Mutations in a minibinder against a Mycoplasmopsis synoviae nucleoid DNA-binding protein

Target, the bacterial nucleoid DNA-binding protein of Mycoplasmopsis synoviae (possibly one domain of it): MTKTEFIKAVSDKTGLTVGELNRVFDGFVYVLQEQLVAGEKVQLSNLGIFDVATRAERTIKNHFTGKEQVVAAKKVVKYKPSKYLTDVVNE

Starting minibinder, 88 residues: HSPAYNQLLLDLFSDLMFYLLKSKDISELRNIFRELMAAVEGAKSEEEFVASAERIAKKYENSKNPDVREYVKMMKKFIAEYKKKKAQ

The site on the target combined a hydrophobic surface, including L16, V24, F28 and V31, with polar residues such as T14, E20, R23, E34 and Q35. The binder met it with helices 1 and 2 and the loop between them. All structures and binding effects here were computed, and none was measured. Each mutant was made from the baseline, the best design up to that point. Mutations always refer to the binder.

L20I changed a helix 1 leucine that only grazed target T14 and L16. It left the binder with weaker predicted binding. No reliable bound structure emerged. Isoleucine branches close to the backbone and may have fitted the helix less well, but so faint a contact explained little.

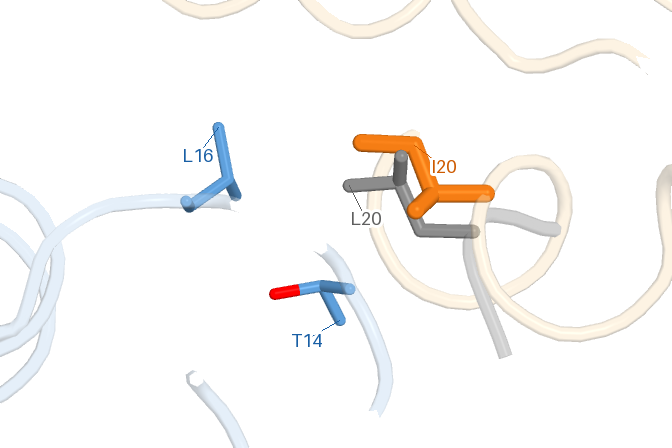
L20I beside target T14 and L16, with the old side chain gray, the new one orange and target residues blue. In every panel, a dashed line is a polar contact in that particular model; the discussion ignores those that don't recur across predictions.

R30M replaced a helix 2 arginine that hydrogen-bonded to the backbone of target T14 and lay against G15 and L16. Predicted binding came out far weaker than for the baseline. The mutant could not be placed with confidence. Methionine keeps a long side chain but cannot donate that hydrogen bond, which was probably an anchor.

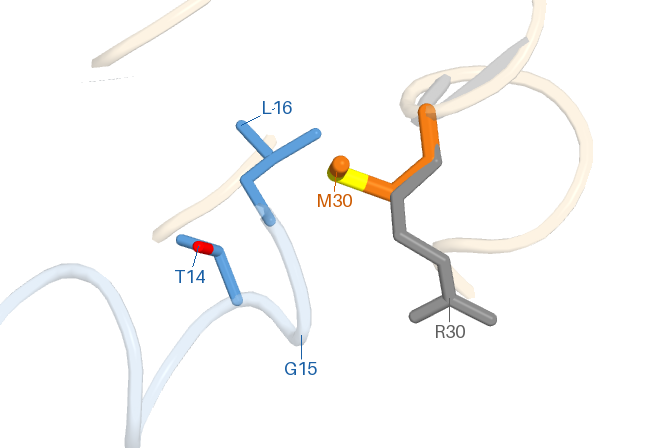
R30M, laid onto the earlier design's pose, with target T14, G15 and L16.

L21K altered a helix 1 leucine resting against target K13 and T14. The variant was predicted to perform far worse than the baseline. Its position on the target was uncertain. Lysine gave up leucine's compact hydrophobic shape and may also have been repelled by K13.

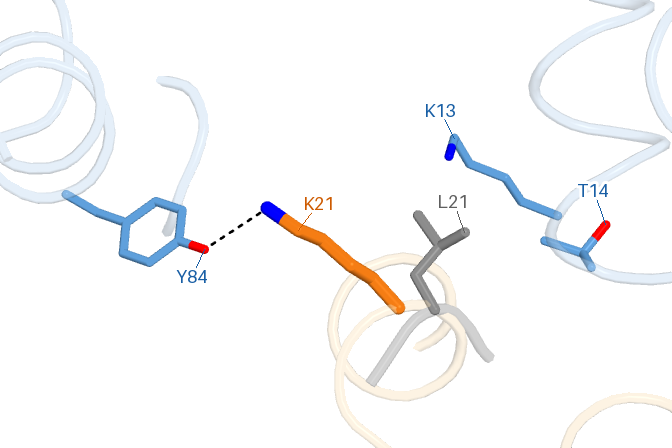
L21K with target K13, T14 and Y84.

P3H replaced a proline near the start of helix 1 that touched target E40 and hydrogen-bonded through its backbone to Q35. The calculation suggested that binding was about unchanged, and the baseline was kept. Histidine also touched E40 and bonded to Q35, which probably made the exchange neutral.

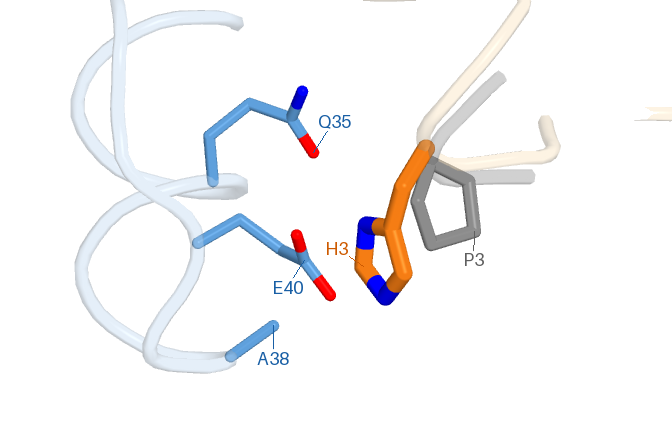
P3H with target Q35, A38 and E40.

R34Y removed a helix 2 arginine that lay against target E20 and formed a salt bridge with it. This left a far weaker binder in the prediction. No dependable pose was found. Tyrosine is rigid and uncharged, so the loss of the charge pair was a likely cause.

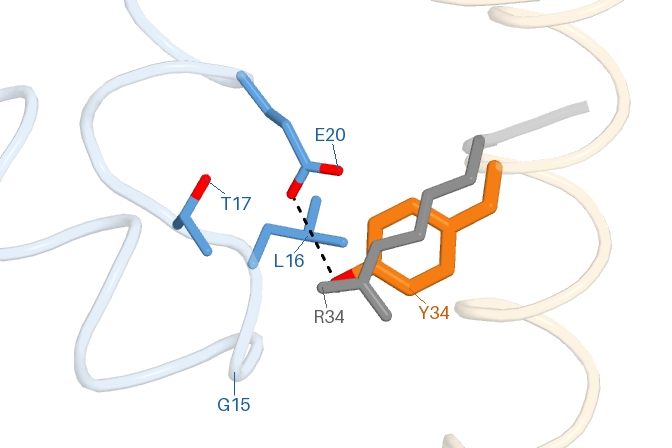
R34Y with target G15, L16, T17 and E20.

M74K changed a helix 4 methionine that had no persistent contact with the target. Computed binding came out stronger, and the mutant became the baseline. The lysine made no steady contact either, but binder L10 now reached target V42. Any benefit was presumably indirect, perhaps through a shift in how the binder's helices sat together.

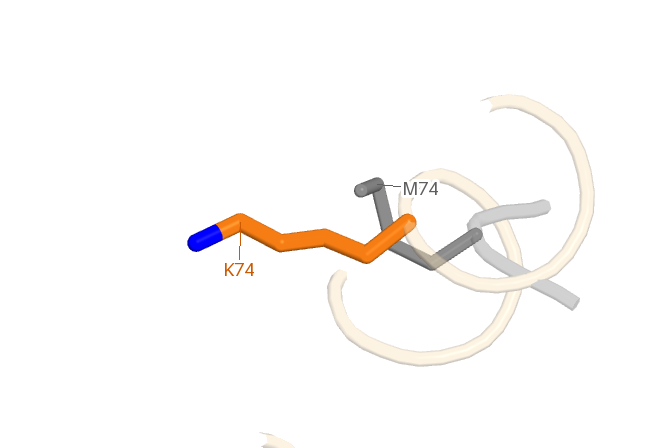
M74K, with no target residue close enough to be drawn.

F33Y added a hydroxyl to a helix 2 phenylalanine seated on target L16 and V24. In the model, the variant performed far worse than the baseline. Tyrosine kept those contacts and hydrogen-bonded to the backbone of E20, while binder L10 moved from target V42 to L44. The new bond may not have repaid the cost of fitting a polar group into a hydrophobic spot.

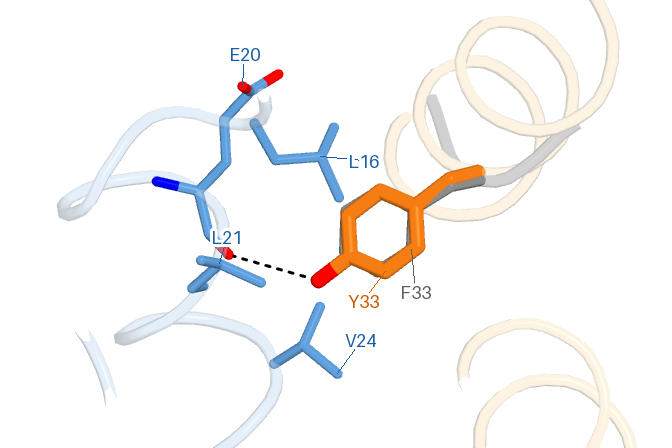
F33Y with target L16, E20, L21 and V24.

N6S shortened a helix 1 asparagine that touched target V31 and Q35 and hydrogen-bonded to E34. The prediction was that it weakened binding. Serine touched and bonded to Q35 but no longer reached V31 or E34. Binder P3 lost its backbone bond to Q35, and binder L10 and F13 came away from target V42 and V24, suggesting that asparagine helped to position the whole helix.

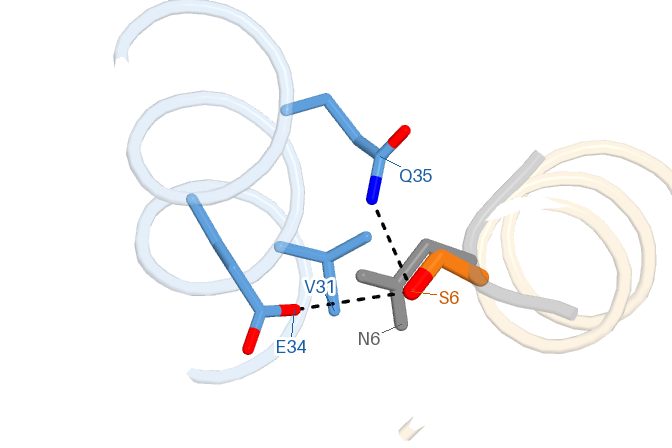
N6S with target V31, E34 and Q35.

E41K reversed the charge of a helix 2 glutamate that formed a salt bridge with target R23. The result was a weaker binder, as computed. Lysine found no stable partner, and binder M37 lost contact with target E20. Repulsion from R23 was a plausible cause.

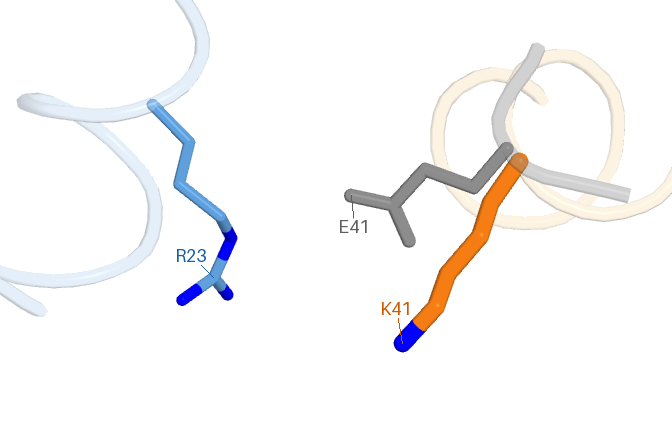
E41K with target R23.

F49M replaced a helix 3 phenylalanine with no lasting target contact. Binding was predicted to be stronger than for the baseline, and the mutation was carried forward alongside M74K. Methionine also stayed clear of the target, and the contacts offered no explanation for the gain.

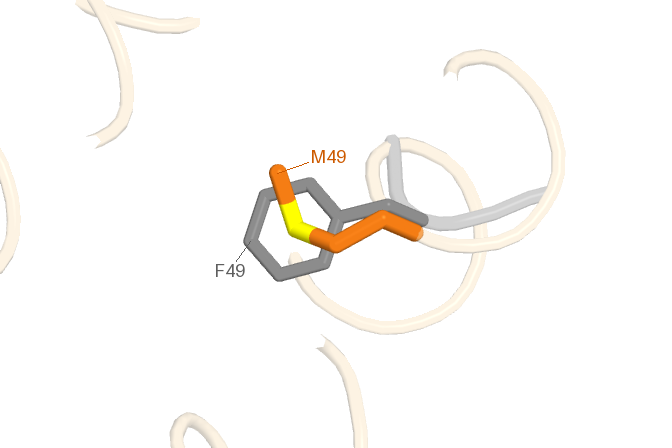
F49M, with no target residue close enough to be drawn.

F78N put a small polar residue in place of a helix 4 phenylalanine, likewise without steady target contact. The variant performed far worse in the prediction. Asparagine stayed off the target too, yet binder L10 lost target L32 and V42, and binder M17 lost target V10. The ring may have supported helix 1 from within the binder's core.

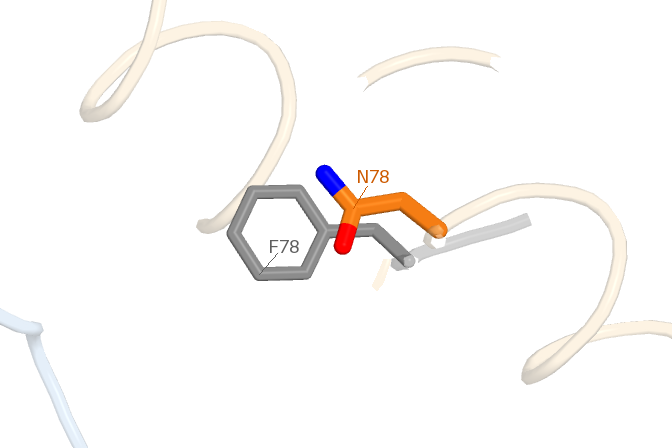
F78N, with no target residue close enough to be drawn.

N6R returned to the asparagine that touched target V31 and Q35 and bonded to E34. The model indicated that it greatly weakened binding. Arginine kept V31 and formed a salt bridge with E34, but lost Q35. Binder P3 let go of Q35 and E40, and binder L10 of target L32. Since both a shorter and a longer residue disturbed helix 1, asparagine's size probably mattered more than a charge pair.

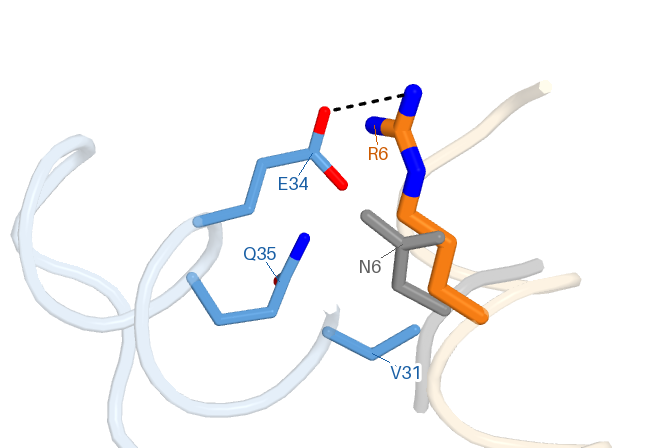
N6R with target V31, E34 and Q35.

L21I exchanged the leucine on target K13 and T14 for its isomer. This left the binder far weaker by prediction. Isoleucine touched only K13, and binder M17 lost target V10. With lysine also disfavored, the position seemed to need leucine's shape, and hydrophobicity alone was not enough.

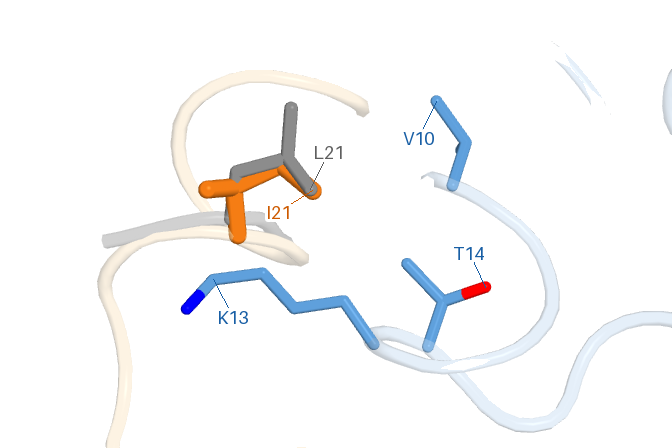
L21I with target V10, K13 and T14.

F18L replaced a helix 1 ring lying against target N46 and Y84. Modelled binding came out far weaker than for the baseline. Leucine kept N46 but lost Y84, and binder L10 lost target L32. The aromatic ring probably supplied the reach and broad face needed to meet the tyrosine.

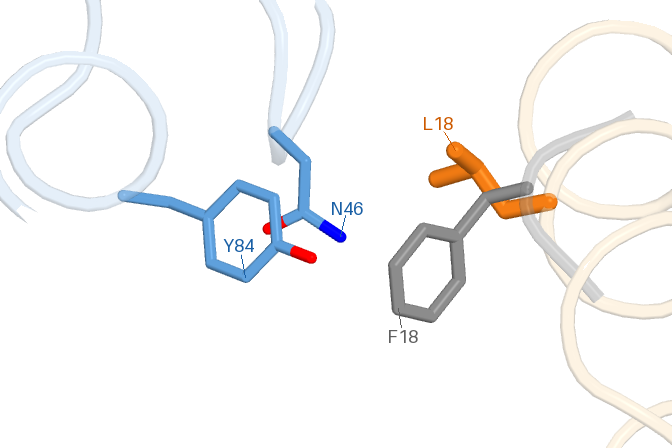
F18L with target N46 and Y84.

D11S changed a helix 1 aspartate that brushed target Q43 and L44. The variant was predicted to perform better and became the baseline. Serine was also only lightly in contact, but binder S14 now settled against target L44. A smaller, uncharged side chain may have let the helix approach this strand more closely.

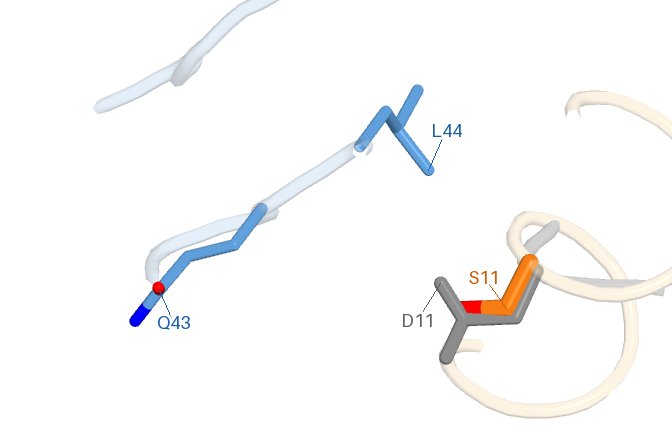
D11S with target Q43 and L44.

Q7I replaced a helix 1 glutamine that hydrogen-bonded to the backbone of target Q43. The calculation suggested that it weakened binding sharply. Isoleucine leaned on Q35 instead, and binder L10, F13 and M17 gained contacts with target L44, F28 and L21, respectively. However, binder P3 lost Q35 and E40, and binder N6 lost its packing against Q35. The added hydrophobic contacts apparently could not replace the hydrogen bonds that had held this end of the helix.

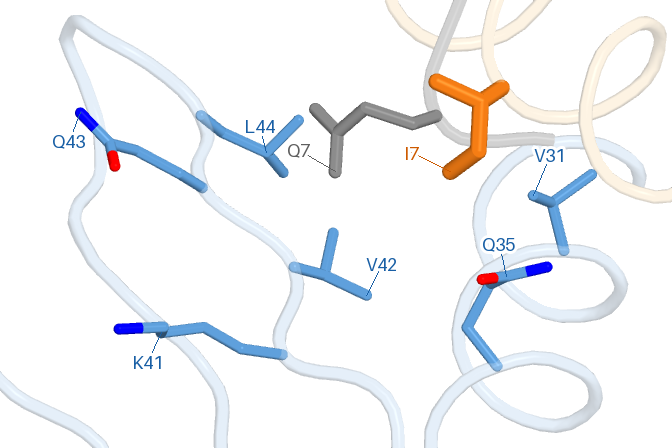
Q7I with target V31, Q35, K41, V42, Q43 and L44.

S11V changed the newly introduced serine at the fringe of target Q43 and L44. It left a binder predicted to be weaker than the baseline. Valine made similarly faint contact, and binder S14 lost target L44. That contact was absent with both aspartate and valine, consistent with a need for a very small residue here.

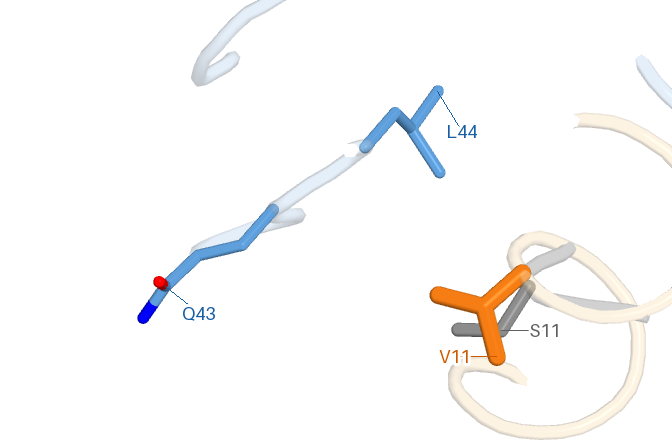
S11V with target Q43 and L44.

E41L replaced the glutamate paired with target R23 by a neutral, hydrophobic residue. Predicted binding came out about equal to the baseline, which was retained. Leucine lay against R23, and that packing may have compensated for the salt bridge. The earlier cost of lysine therefore probably reflected its positive charge or lack of contact.

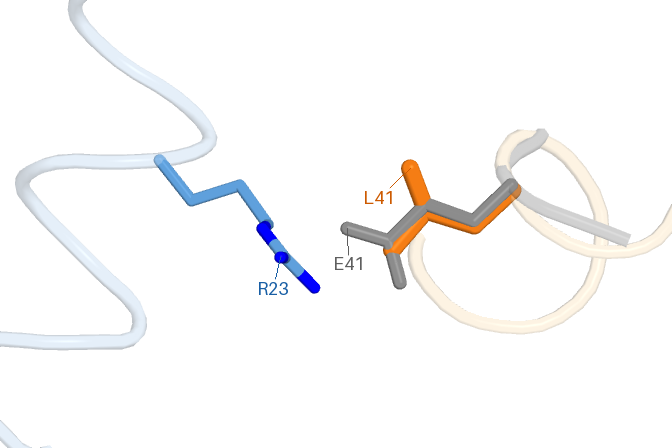
E41L with target R23.

The best design carried M74K, F49M and D11S. It was predicted to bind far better than the start, with a confidently modelled interface, although none of the three mutations made substantial target contact itself.

Final sequence: HSPAYNQLLLSLFSDLMFYLLKSKDISELRNIFRELMAAVEGAKSEEEMVASAERIAKKYENSKNPDVREYVKKMKKFIAEYKKKKAQ

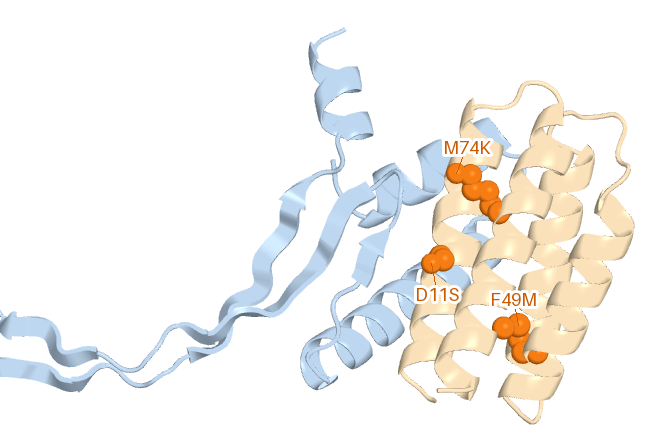
The final complex, with the target pale blue, the binder pale orange and the side chains that differ from the start as orange spheres.

For this target, the predictions favored hydrophobic side chains of particular shapes: binder F33 on target L16 and V24, binder F18 against target N46 and Y84, and binder L21 beside target K13. Binder L10, never mutated, covered target F28, V31, L32 and V42, and lost some of these contacts in several poorer mutants. The favored polar anchors were binder R30 to the target T14 backbone, binder R34 to target E20, binder N6 to target E34 and binder Q7 to the target Q43 backbone.

Elsewhere on the binder, the predictions preferred a small serine at position 11 and accepted proline or histidine at 3 and glutamate or leucine at 41. Away from the target, they favored M49, K74 and F78. They argued against lysine facing target K13 or R23, isoleucine or valine in place of binder L20, L21 or S11, a hydroxyl on binder F33, and resizing binder N6, even when a change brought a new hydrogen bond or salt bridge.